# Mutating a minibinder against XisI

A tryptophan on a loop of XisI, a protein from Cyanophyceae, is the most distinctive residue at this binding site. Acidic residues flank it, and a second stretch of the chain adds histidines, leucines and phenylalanines.

Target sequence: MDTLEHHRQIIRSVIDEYHQLNLNAPDPAIESVCVFDDIRDNYLLLLMGWQGSERIKSVMIHVRLHNNKFWIEEDWTEDGVATDLLQAGIEHNKIVLAFHPPQLRQHTEFAVT

Starting minibinder, 94 residues: HLSRREKFLKRLKKVLKEALEKAGVDPEEIIEEVKEAAKEAREEGEDIFLFIGDYAVILVKKDSVNVYPLKIPFAGVHRELTPEEIIKILEELL

Folding the sequences together gives this model.
Amino acid sequence: MDTLEHHRQIIRSVIDEYHQLNLNAPDPAIESVCVFDDIRDNYLLLLMGWQGSERIKSVMIHVRLHNNKFWIEEDWTEDGVATDLLQAGIEHNKIVLAFHPPQLRQHTEFAVT
Amino acid sequence: HLSRREKFLKRLKKVLKEALEKAGVDPEEIIEEVKEAAKEAREEGEDIFLFIGDYAVILVKKDSVNVYPLKIPFAGVHRELTPEEIIKILEELL
């Protein structure tokens, strides 16, 4: 299995685990939806629904695989998707906190680009 | 039972509290810096970065504020806030 396919398996597994947590603690107003695009390497967890008359449509997780790195574009998890990637054996220099403005990325242990 | 906004605000408060404690920074000091930064950003239109040691950054923009934790395991806690919202959270830490 090549490195890219291995990374794809990791991020699909990480996001699916959050999806399963949502399913195991359901909110009747909110549907949890995984969107895995292995062609363009975008991996998302969406929350969609209605709370009264309020539309709920948000991205809980959005990770891209690009240039042999995990680009975390959106992350609303409590402990951070980066933590899950580290626990799966991915090193800091393969992770970009893309939800940070670029000028802040040098102040973390993660990759700038 | 907390709404999504209440859960976000609670998490943000926890991030700020931990950053301030670890950096040894008084919340009252950061409140004054946010007030000054918000006035300057609104008047000059430039972004102002307020560092809480190396643990978090409060990014003050013309019409919004964002908070970025810098250390793991802090998850991304980013949502555009008003200066008034961030000051209220910091005041709860006094």

All structures and binding changes here are computed by a model that judges each variant's interface, and none is measured.

At the start, the binder's first helix meets target Trp76 and Glu78. Its strands cover the region around target Leu104, and the loop after the third strand reaches both areas. Each round makes one mutation in the parent sequence, meaning the best design so far.

## Round 1: glutamine in place of Tyr68

With glutamine in place of Tyr68, on the binder's third strand, predicted affinity falls sharply. The tyrosine lies against target His100, Pro101 and Leu104, and without it the model cannot place the binder reliably. A flexible, polar amide probably cannot replace a broad ring on this patch. Tyr68 stays.

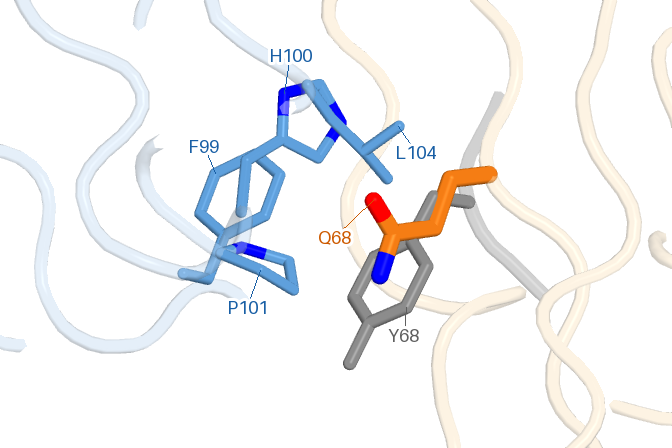
Glutamine (orange) in place of Tyr68 (gray), with target Phe99, His100, Pro101 and Leu104 in blue. Dashes in these pictures mark polar contacts in a single prediction; the description keeps to bonds found in a majority of the models.

## Round 2: tyrosine in place of Leu70

Tyrosine in place of Leu70, in the binder's loop, underperforms badly in silico. Leucine fits against target His107 and Thr108, whereas the mutant has no trustworthy docked arrangement. The larger ring may be too bulky for that space, and the parent sequence keeps leucine.

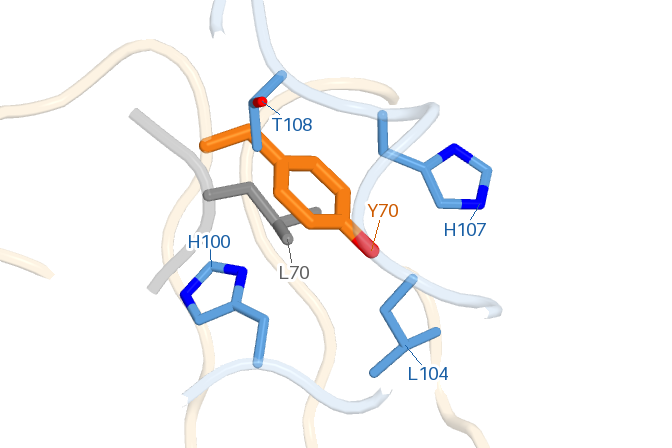
Tyrosine in place of Leu70, with target His100, Leu104, His107 and Thr108.

## Round 3: isoleucine in place of Phe51

Isoleucine in place of Phe51, on the first strand, lowers predicted affinity and is dropped. The phenylalanine touches target His107, but isoleucine makes no lasting contact. The backbone hydrogen bond from binder Pro69 to target His100 also disappears. The shorter, branched side chain likely cannot reach the histidine.

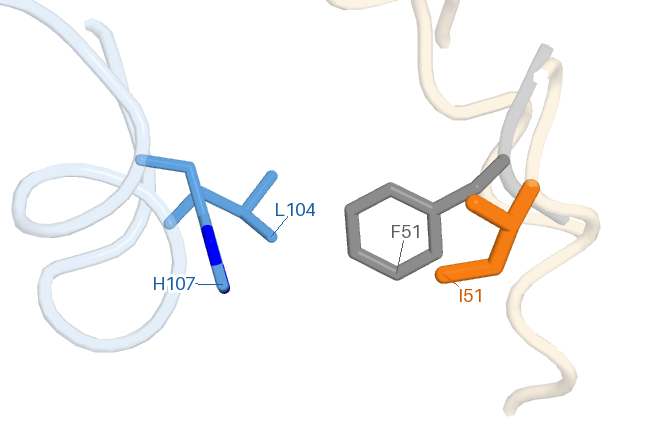
Isoleucine in place of Phe51, with target Leu104 and His107.

## Round 4: tyrosine in place of Ala75

Tyrosine in place of Ala75, in the loop, leaves predicted binding about the same. The residue trades contact with target Glu78 and Asp79 for contact with Phe110. Binder Arg11 moves its hydrogen bond from the backbone of target Glu78 to that of Trp76, and binder Lys14 gains a salt bridge to Glu78. Gains and losses may cancel, and alanine stays.

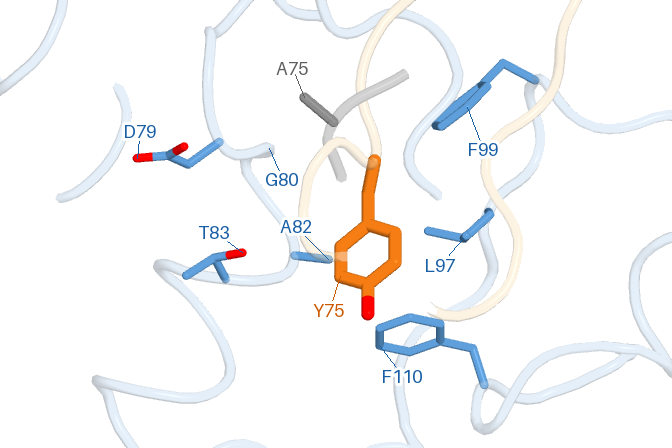
Tyrosine in place of Ala75, with target residues including Asp79, Leu97, Phe99 and Phe110.

## Round 5: lysine in place of Glu40

With lysine in place of Glu40, on the second helix, predicted affinity holds level. Neither residue engages the target consistently, which probably explains why a charge reversal matters so little. The mutation is not kept.

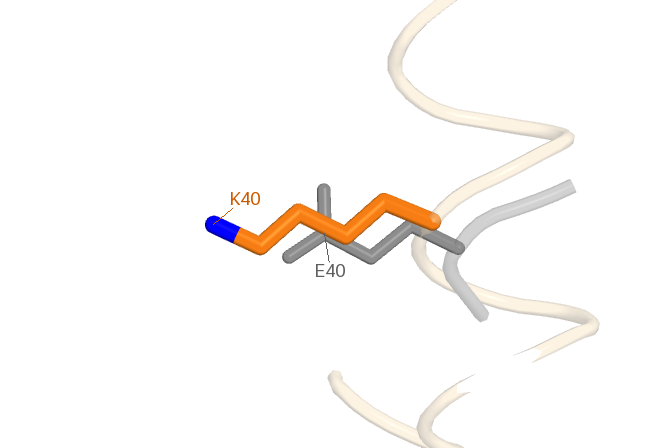
Lysine in place of Glu40, with no target residue near enough to draw.

## Round 6: lysine in place of Arg11

Lysine in place of Arg11, on the first helix, is expected neither to help nor to hurt. Arginine rests against target Glu78 and hydrogen-bonds to its backbone, while lysine bonds to the backbone of Thr77. Either donor seems to suit this target loop, and arginine remains.

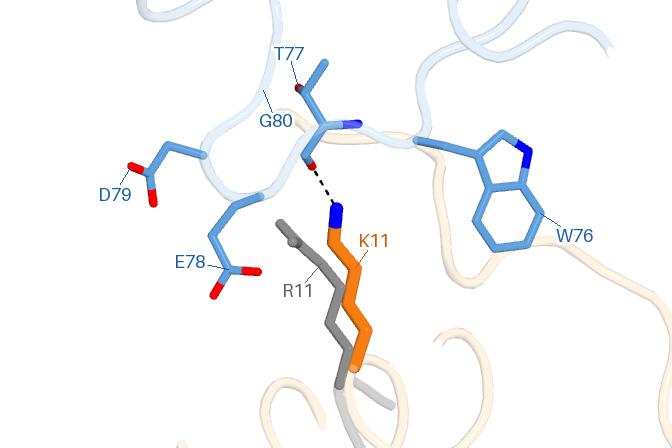
Lysine in place of Arg11, beside the target loop from Trp76 to Gly80.

## Round 7: leucine in place of Phe51

With leucine in place of Phe51, predicted binding is reduced. Like isoleucine, it loses contact with target His107. Since both aliphatic replacements fall short, hydrophobicity alone seems insufficient, and the reach or flat face of the ring probably matters. Phe51 is retained.

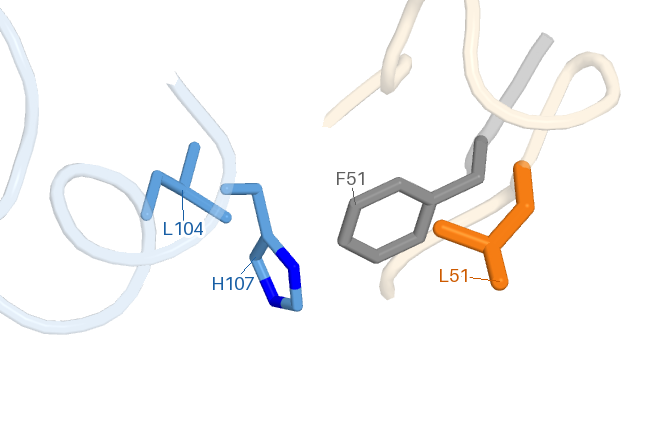
Leucine in place of Phe51, with target Leu104 and His107.

## Round 8: glycine in place of Ile72

With glycine in place of Ile72, in the loop, predicted affinity rises. Neither residue has a stable contact with the target, but the neighbors gain some: binder Pro73 meets target Asp79, and binder Phe74 meets target Leu97. Glycine allows backbone angles that isoleucine resists, so it may let the loop settle onto the surface.

The gain comes despite lost hydrogen bonds from binder Arg11 to target Glu78 and from binder Pro69 to target His100. Gly72 joins the parent sequence.

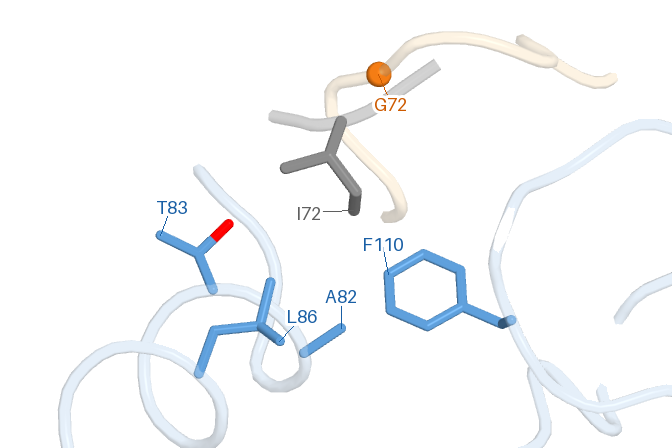
Glycine in place of Ile72, with target Ala82, Thr83, Leu86 and Phe110.

## Round 9: lysine in place of Arg11

Lysine in place of Arg11, now alongside Gly72, leaves predicted binding essentially unchanged. Here arginine only leans on target Glu78, whereas lysine hydrogen-bonds to the backbones of Thr77 and Glu78. Such bonds may gain little over bonds to water. The mutation is not carried forward.

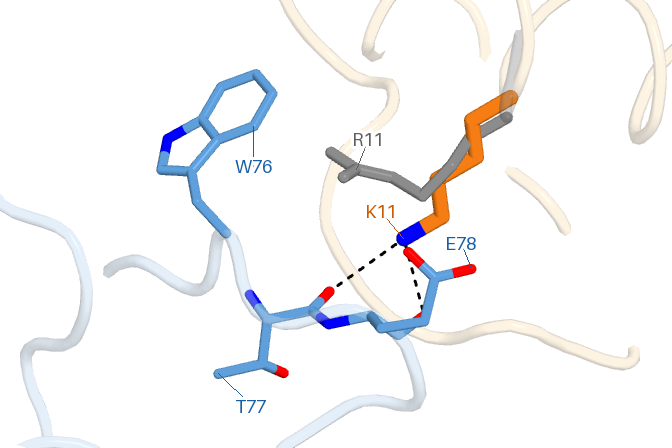
Lysine in place of Arg11, with target Trp76, Thr77 and Glu78.

## Round 10: glutamine in place of Gly76

Glutamine in place of Gly76, in the binder's loop, outperforms the parent sequence in silico. The glycine's backbone hydrogen bond to the backbone of target Asp75 survives. Glutamine adds a side-chain bond to that same backbone and lies against target Asp75, Trp76 and Phe99.

Binder His78 gives up its packing against those aromatic residues, and binder Arg11 regains its bond to target Glu78. Glutamine plausibly suits the spot because its methylenes can cover rings while its amide finds a polar partner. Gln76 is carried forward.

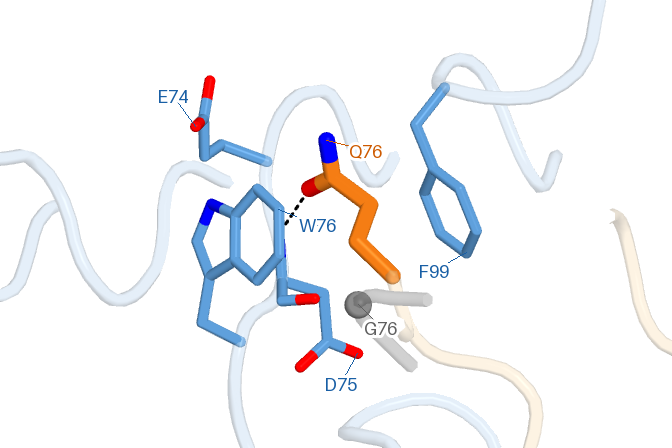
Glutamine in place of Gly76, with target Glu74, Asp75, Trp76 and Phe99.

## Round 11: arginine in place of Lys71

Arginine in place of Lys71, in the loop, gives much the same predicted affinity. Lysine has no regular partner, while arginine hydrogen-bonds to the backbone of target His107, and binder Leu70 picks up target Thr108. The cost of ordering a long side chain may offset these contacts. Lysine stays.

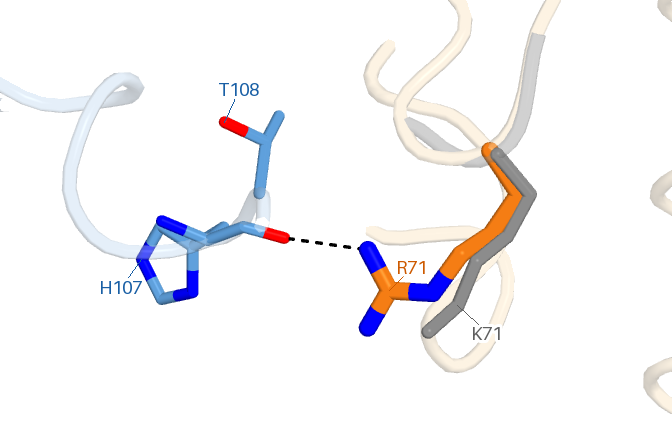
Arginine in place of Lys71, with target His107 and Thr108.

## Round 12: asparagine in place of His78

With asparagine in place of His78, further along the loop, predicted binding is about level. Both side chains only graze target Trp76. With Gln76 now covering that area, the histidine probably has little to lose. The parent sequence stands.

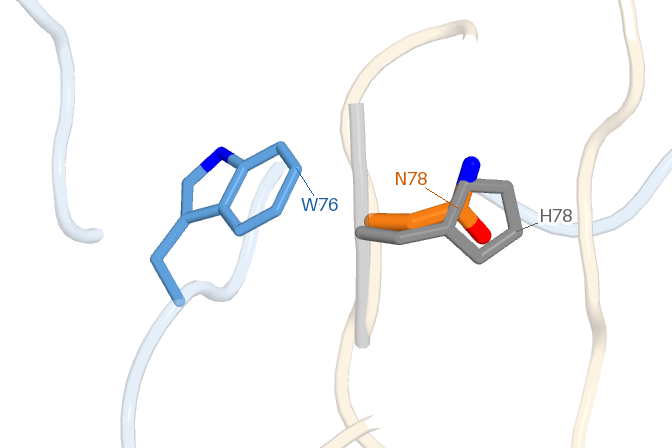
Asparagine in place of His78, with target Trp76.

## Round 13: alanine in place of Leu12

Alanine in place of Leu12, on the first helix, roughly matches the parent sequence in silico and is not adopted. Neither residue holds a target contact. Binder Arg11 loses its grip on target Thr77 and Glu78, while binder Arg79 gains a salt bridge to target Glu74. Either these changes balance or the Arg11 contacts are worth little.

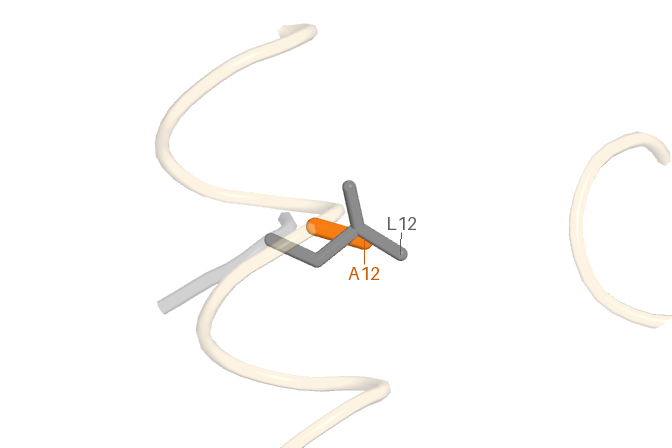
Alanine in place of Leu12, with no target residue close enough to show.

## Round 14: lysine in place of Glu40

Lysine in place of Glu40, now with Gly72 and Gln76 present, again leaves predicted affinity about where it was. The position still has no target partner. Binder Arg11 loses its bond to the backbone of target Glu78, another hint that this bond is dispensable. Glutamate remains.

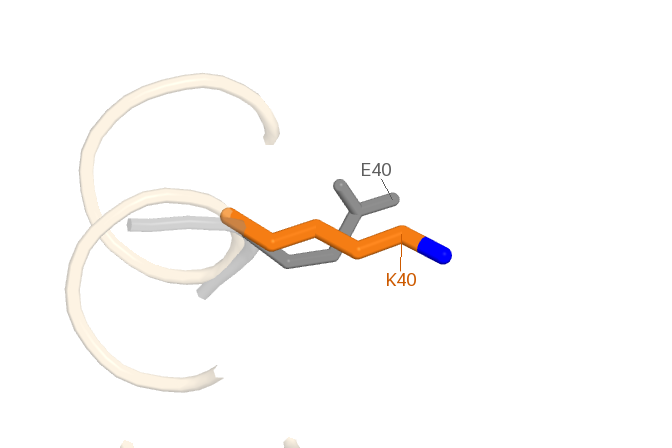
Lysine in place of Glu40, too far from the target for any of its residues to be drawn.

## Round 15: methionine in place of Phe74

Methionine in place of Phe74, in the loop, is expected to hurt binding. Both residues contact target Leu97 and Phe110, but binder Ala75 loses touch with target Asp75, and binder Arg11 loses its bond to target Glu78. The contacts alone do not settle the cause, though a rigid ring may fill the patch and brace the loop better than a flexible chain. Phe74 stays.

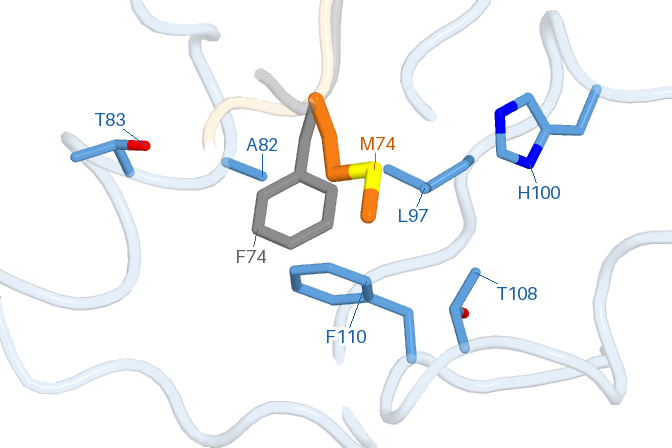
Methionine in place of Phe74, with target residues including Leu97, His100 and Phe110.

## Round 16: isoleucine in place of Phe49

With isoleucine in place of Phe49, on the first strand, predicted binding is effectively unchanged. Isoleucine gives up target Gln103 but still touches Leu104, which suggests that hydrophobic contact with the leucine is enough here. The mutation is not kept.

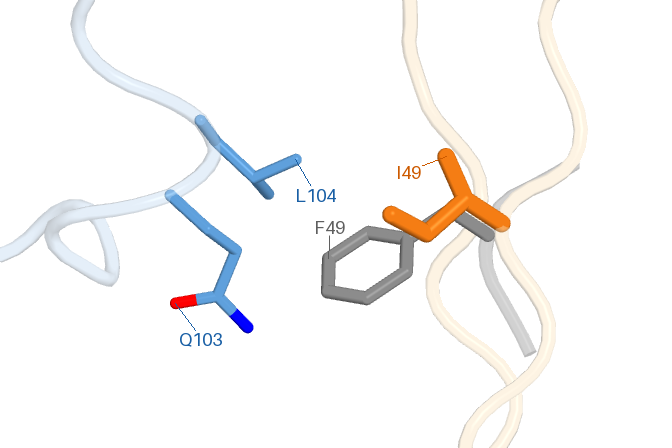
Isoleucine in place of Phe49, with target Gln103 and Leu104.

## The final design: glycine in place of Ile72, glutamine in place of Gly76

The best design carries just these two loop mutations. Its predicted affinity is far higher than that of the starting design, and its interface is modelled with confidence.

Final sequence: HLSRREKFLKRLKKVLKEALEKAGVDPEEIIEEVKEAAKEAREEGEDIFLFIGDYAVILVKKDSVNVYPLKGPFAQVHRELTPEEIIKILEELL

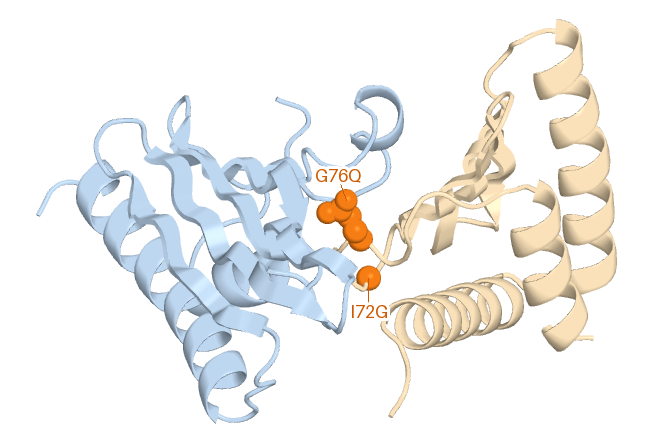
The final complex, with the target pale blue, the binder pale orange and the side chains that differ from the start as orange spheres.

## What XisI wants from a binder

The predictions favor aromatic rings at three binder positions: Tyr68 against target His100, Pro101 and Leu104, Phe51 against target His107, and Phe74 against target Leu97 and Phe110. They also favor leucine at position 70, beside target His107. In the loop, they prefer glycine at 72, probably for its backbone freedom, and glutamine at 76, which bonds to the backbone of target Asp75 while covering target Trp76 and Phe99. Binder Phe8 and Arg79 also touch that tryptophan, but neither is tested.

There is latitude elsewhere: binder position 11 accepts arginine or lysine, and position 49 accepts phenylalanine or isoleucine. An added hydrogen bond or salt bridge does not reliably raise predicted affinity. The changes to avoid, by these predictions, are above all glutamine at 68 and a bulky tyrosine at 70, followed by leucine or isoleucine at 51 and methionine at 74.